Designing a minibinder for a pentapeptide repeat protein

A loop phenylalanine, with arginines for neighbors, is the landmark of this site on the pentapeptide repeat-containing protein of Magnetospirillum sp. SS-4. The design facing it is a helical minibinder of 64 residues. All structures here are computed, and their binding effects are predicted rather than measured.

Target sequence: MPRSDWSKGRLVSARFARTNLTKANLTEAILRDADLRFAIMREADLRGADMFGAILEGADLRGADLTGALNLTKAQIDSAIIDETTKLPADLA

Starting binder: SEEKEIIKEAREAQRRIWRIMLRLYHREGGKNKKVRKKFLEFAAIMREIYAILDELEEIVDENQ

Here is the predicted structure of the unmutated complex.
């Protein structure tokens, strides 16, 4: 599912565990309670995505753009793989 | 079932190990390329363990 387009998708409780979402377009997607454990989200575009309750444990977010992502918590980010290339919302940067 | 409870315990143990090792990554991963490399190898192994636990749960569910 690399380079997949889920922009503005309603993905509540979506089962994306271990899914390859490299460079996926998830802009403004509704990812409430989505299971993203150990998903590969390298360079994925998550701008404006609603992350409330999304499970990010082990997710690879290196290069991902989470600018303006909604309801994202420090605990969610602290459970994932990030580095200096990950763009975080202003309240978590 | 008892089998599902065993798998649940294994998942809890995996989550605990993941969170512990993430503390090492957060402290050293940007400063030490060798630690970063080994942590990423560890993360790949954790991903495979997660997959195996999912497969085991499916097998147990099929037998019930």

The binder's first helix lays Trp18, Leu22 and Tyr25 across the target surface around Glu57, Ser79 and Ile81. Its second helix brings Met46, Arg47, Tyr50 and Asp54 to the target loops carrying Arg18, Arg37 and the landmark Phe38. Each step changes the best binder so far, called the incumbent, and is compared with it.

Step 1. Q: What happens when Ala51, on the binder's second helix, changes to Tyr? A: The change is predicted to be deleterious. Ala51 rests against target Arg18, and the variant cannot be placed reliably on the target. A phenol ring may be too bulky for the space a methyl group occupies. Alanine stays.

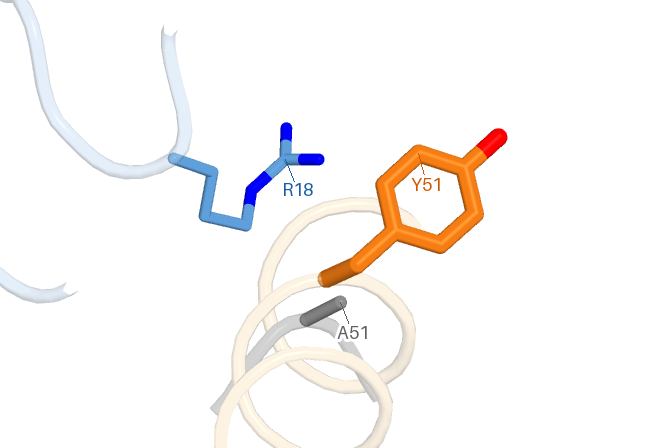
Ala51 to Tyr beside target Arg18, with the old side chain in gray, the new one in orange and the target in blue. Only one of the repeated predictions is pictured each time, with dashes for its possible hydrogen bonds; the text follows the consensus of the predictions, so the two can differ.

Step 2. Q: How does Arg47 to Tyr, on the same helix, fare? A: It comes out behind in the prediction and is dropped. Arg47 hydrogen-bonds to the backbone of target Arg18 and Phe38 while lying against both residues and target Ile40. No dependable complex emerges with tyrosine, which probably cannot bridge two backbone sites as arginine's guanidinium group can.

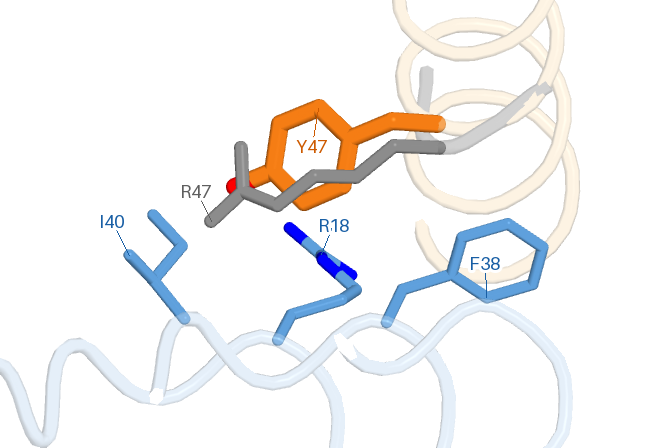
Arg47 to Tyr, with target Arg18, Phe38 and Ile40.

Step 3. Q: What about Arg47 to Asn together with Asp54 to Glu, both on the second helix? A: The pair is expected to reduce affinity sharply and is discarded. Asparagine is probably too short for arginine's backbone bonds, while the longer glutamate may disturb Asp54's salt bridge to target Arg18. The new contacts are uncertain, and neither change can be blamed alone.

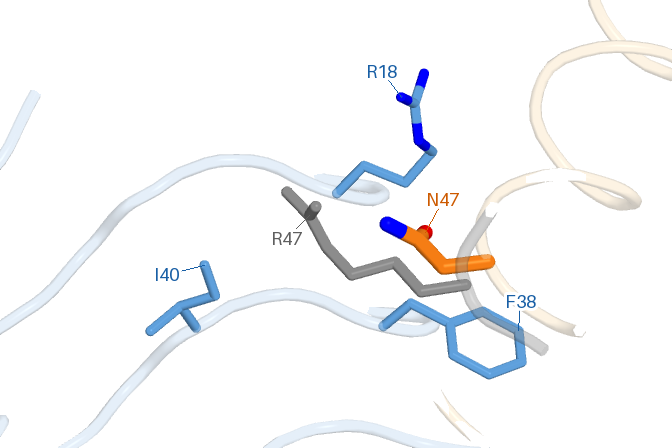
Arg47 to Asn, with target Arg18, Phe38 and Ile40.

Step 4. Q: On the first helix, what does Tyr25 to Arg do? A: It is predicted to weaken binding, so tyrosine remains. Tyr25 leans on target Ile81 and hydrogen-bonds to the backbone of target Ile82. The variant has no clear binding arrangement, but a charged group may be a poor neighbor for these nonpolar residues.

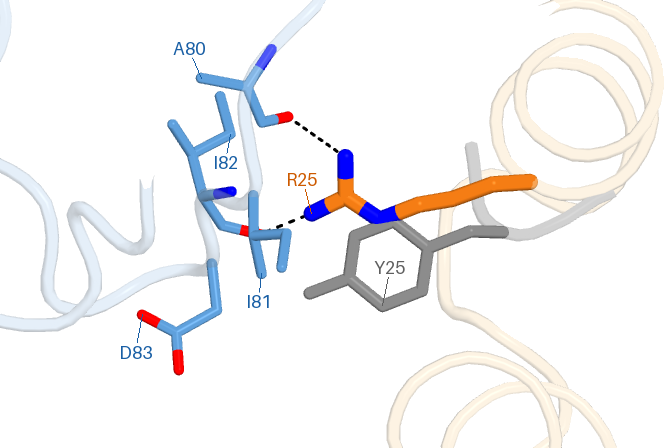
Tyr25 to Arg near target Ala80, Ile81, Ile82 and Asp83.

Step 5. Q: What follows from Arg15 to Ile plus Tyr25 to Phe, both on the first helix? A: The combination is predicted to be neutral, and the incumbent stands. Arg15 touches target Glu57 but lies near the like charge of target Arg37, whereas Ile15 meets target Phe38. Phe25 lacks the hydrogen-bonding hydroxyl and keeps no lasting contact. Binder Arg36 also loses its salt bridge to target Glu84, and binder Tyr50 leaves target Ala17. Gains and losses may cancel.

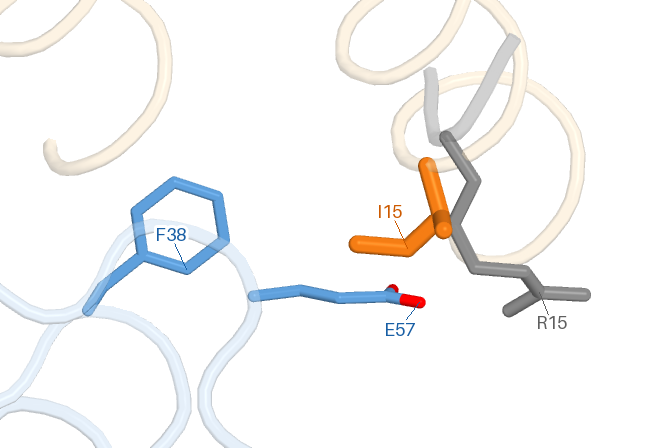
Arg15 to Ile, with target Phe38 and Glu57.

Step 6. Q: How does the second helix take Ala43 to Glu? A: The variant comes out far behind in the prediction and is set aside. Ala43 only grazes target Ile81. Glutamate's position is unresolved, but a larger, charged side chain may crowd the interface and lose contact with water.

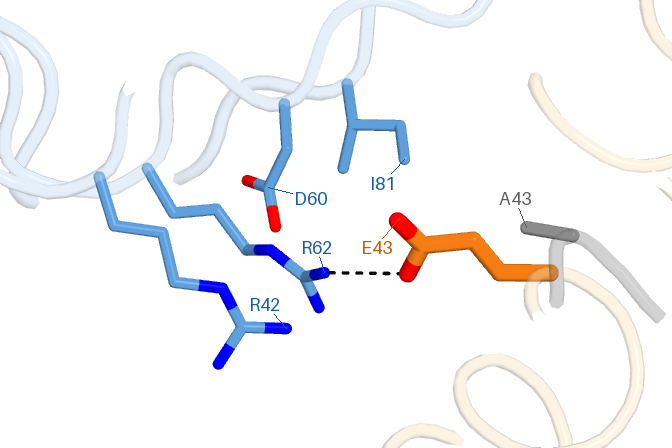
Ala43 to Glu among target Arg42, Asp60, Arg62 and Ile81.

Step 7. Q: What is the effect of Gln14 to Leu on the first helix? A: Predicted binding is about the same, and the change is not kept. Gln14 brushes target Phe38, and leucine finds no steady partner. Elsewhere, binder Arg15 gains a salt bridge to target Glu57, perhaps offsetting binder Tyr50's lost contacts with target Ala17 and Arg18 and its lost hydrogen bond to target Arg37.

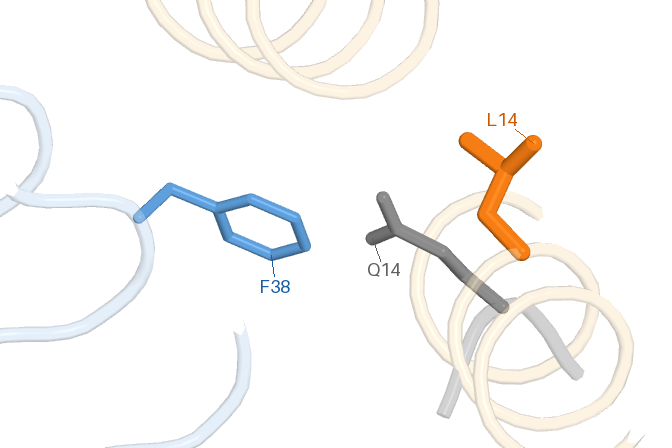
Gln14 to Leu beside target Phe38.

Step 8. Q: And Arg19 to Ala, further along that helix? A: This is expected to leave affinity essentially unchanged. Arg19 makes only glancing contact with target Glu57, and alanine has no persistent contact, so there seems little to lose in this design. The incumbent keeps its arginine.

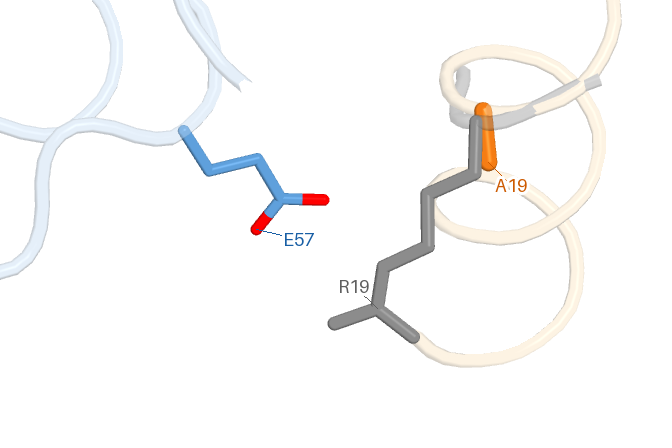
Arg19 to Ala beside target Glu57.

Step 9. Q: What does Arg47 to Glu do on the second helix? A: It is predicted to be strongly deleterious and is rejected. No trustworthy pose results. A carboxylate cannot donate the hydrogen bonds that arginine offers the backbone of target Arg18 and Phe38. Taken with the tyrosine and asparagine variants, this suggests a need for both reach and several donor groups.

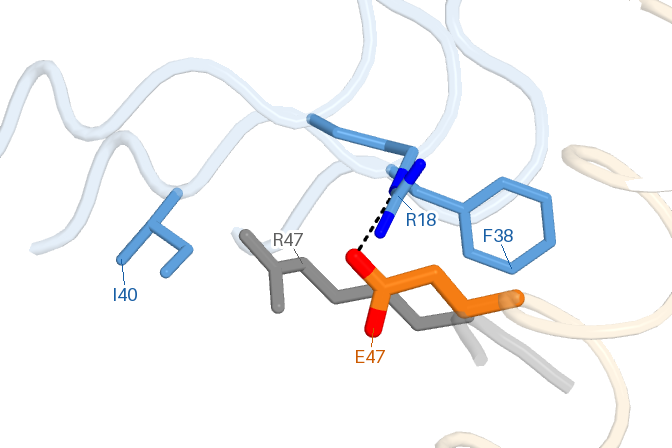
Arg47 to Glu, with target Arg18, Phe38 and Ile40.

Step 10. Q: How do Arg15 to Tyr and Tyr25 to Met fare together on the first helix? A: They are expected to reduce affinity, and neither is retained. They replace the side chains meeting target Glu57 and target Ile81 and Ile82, leaving the docking uncertain. Since phenylalanine is tolerated in step 5, binder position 25 may prefer a ring, though Tyr15 could equally be responsible.

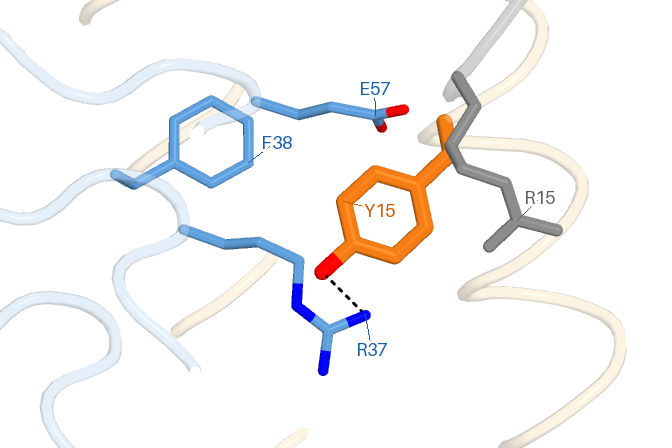
Arg15 to Tyr near target Arg37, Phe38 and Glu57.

Step 11. Q: What comes of one change on each helix, Trp18 to His and Ala51 to Tyr? A: The pair is predicted to weaken binding greatly, so the incumbent holds. Binder Trp18 covers target Glu57, Gly58 and Ile81 and hydrogen-bonds to the backbone of target Ser79. The variant's contacts cannot be assigned. Tyr51 alone costs less in step 1, which suggests that histidine's smaller ring adds to the loss.

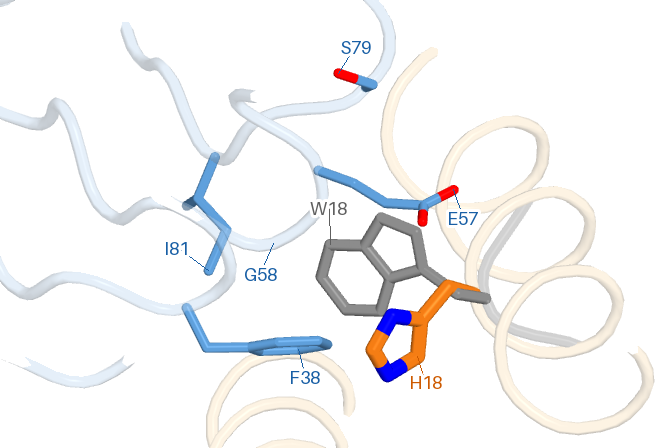
Trp18 to His, laid onto the earlier design's pose, with target Phe38, Glu57, Gly58, Ser79 and Ile81.

Step 12. Q: What if Ala51, on the second helix, changes to Val? A: Valine comes out behind in the prediction and is not adopted. The model does not settle on a complex. As with tyrosine, the likely difficulty is extra bulk where alanine meets target Arg18, and valine is also less suited to a helix.

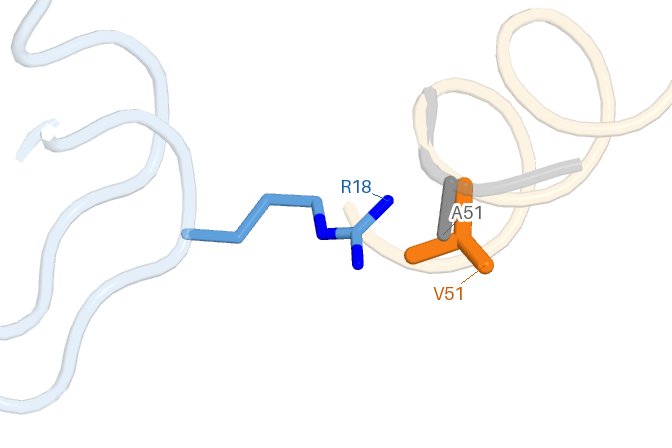
Ala51 to Val beside target Arg18.

Step 13. Q: One position earlier, what does Tyr50 to Asp do? A: It is predicted to strengthen binding greatly and becomes the incumbent. Tyr50 lies against target Ala17, Arg18, Arg37 and Phe38, with a hydrogen bond to Arg37. Aspartate still touches the last three and forms salt bridges with both arginines. Binder Asp54 gains a bridge to target Arg37, and binder Arg15 gains one to target Glu57, although binder Arg11 now approaches the like charge of target Arg37. Matching this positive patch with a negative side chain probably explains the gain.

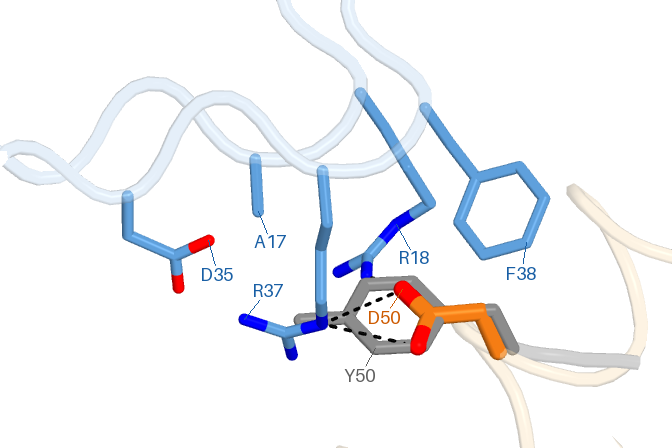
Tyr50 to Asp among target Ala17, Arg18, Asp35, Arg37 and Phe38.

Step 14. Q: With Asp50 in place, what about Trp18 to Arg on the first helix and Ala43 to Val on the second? A: A large drop in affinity is expected, and both are discarded. The variant yields no reliable interface. Losing tryptophan's broad ring over target Glu57, Gly58 and Ile81 may matter, as may added bulk where Ala43 skims that isoleucine, but the effects cannot be separated.

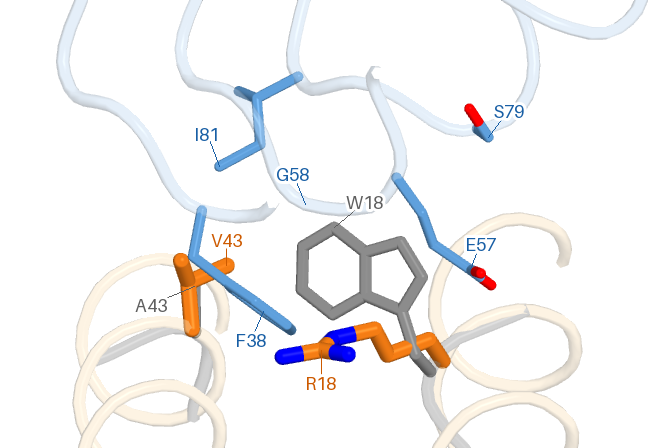
Trp18 to Arg and Ala43 to Val, laid onto the earlier design's pose, with target Phe38, Glu57, Gly58, Ser79 and Ile81.

Step 15. Q: How does the second helix respond to Ala51 to Val with Asp54 to Glu? A: This pair is predicted to be highly deleterious and is not kept. Valine still touches target Arg18, but Glu54 bridges only to that arginine, whereas Asp54 also reaches target Arg37. Binder Trp18, Arg47 and Asp50 lose close packing with target Glu57, Ile40 and Arg18, respectively. The larger side chains may shift the interface, though glutamate's own share is unknown.

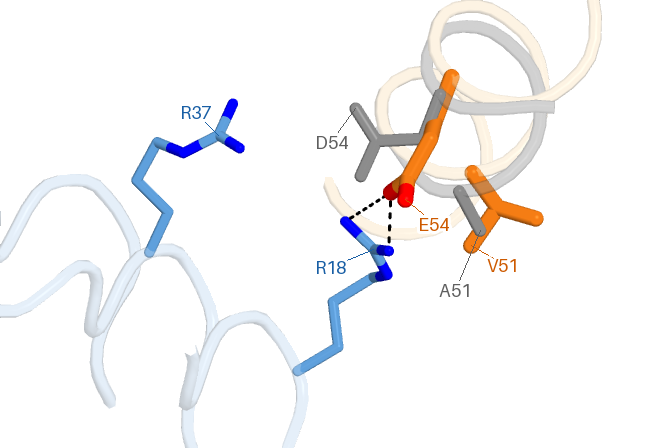
Asp54 to Glu and Ala51 to Val, with target Arg18 and Arg37.

Step 16. Q: What results from Leu40 to Phe with Ala51 to Gly, on the same helix? A: The pair is expected to enhance affinity, and both changes enter the incumbent. Phe40 meets target Arg62 and Ile81, as leucine does in the previous incumbent, while Gly51 scarcely reaches target Arg18. A ring may suit the arginine and isoleucine better, or glycine may give target Arg18 room, but neither is tested alone. The contacts do not explain the gain: binder Arg15 loses its bridge to target Glu57, and binder Arg47 and Asp50 lose packing with target Ile40 and Arg37, respectively.

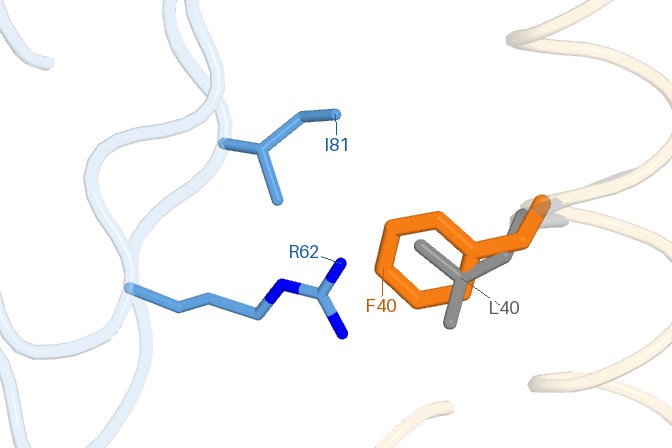
Leu40 to Phe, with target Arg62 and Ile81.

The best design overall combines Leu40 to Phe, Tyr50 to Asp and Ala51 to Gly. It comes out far ahead of the start in the prediction, with a confidently modelled interface.

Final binder: SEEKEIIKEAREAQRRIWRIMLRLYHREGGKNKKVRKKFFEFAAIMREIDGILDELEEIVDENQ

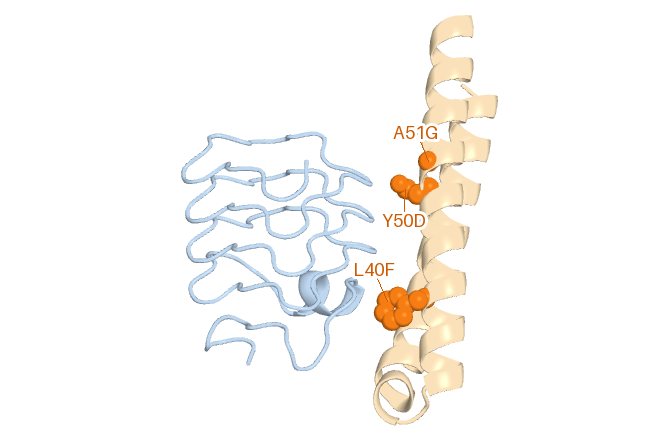
The whole final complex, with the target in pale blue, the binder in pale orange and the side chains that differ from the start as orange spheres.

The predictions favor, above all, negative charge facing target Arg18 and Arg37, with binder Asp50 and Asp54 each bridging to both. They favor keeping binder Arg47 for its backbone hydrogen bonds and, on the evidence of paired changes, binder Trp18 for its broad contact with target Phe38, Glu57, Gly58 and Ile81. Aromatic rings at binder positions 25 and 40 appear to suit the surface around target Ile81, although Phe40 is supported only together with Gly51. Binder positions 43 and 51 fare best when small, while the changes tried at 14 and 19 make little difference. The changes to avoid, by these predictions, are added bulk at binder positions 43 or 51, arginine at 25, and replacement of Arg47 or Trp18. Lengthening Asp54 also calls for caution, though it is never tested alone.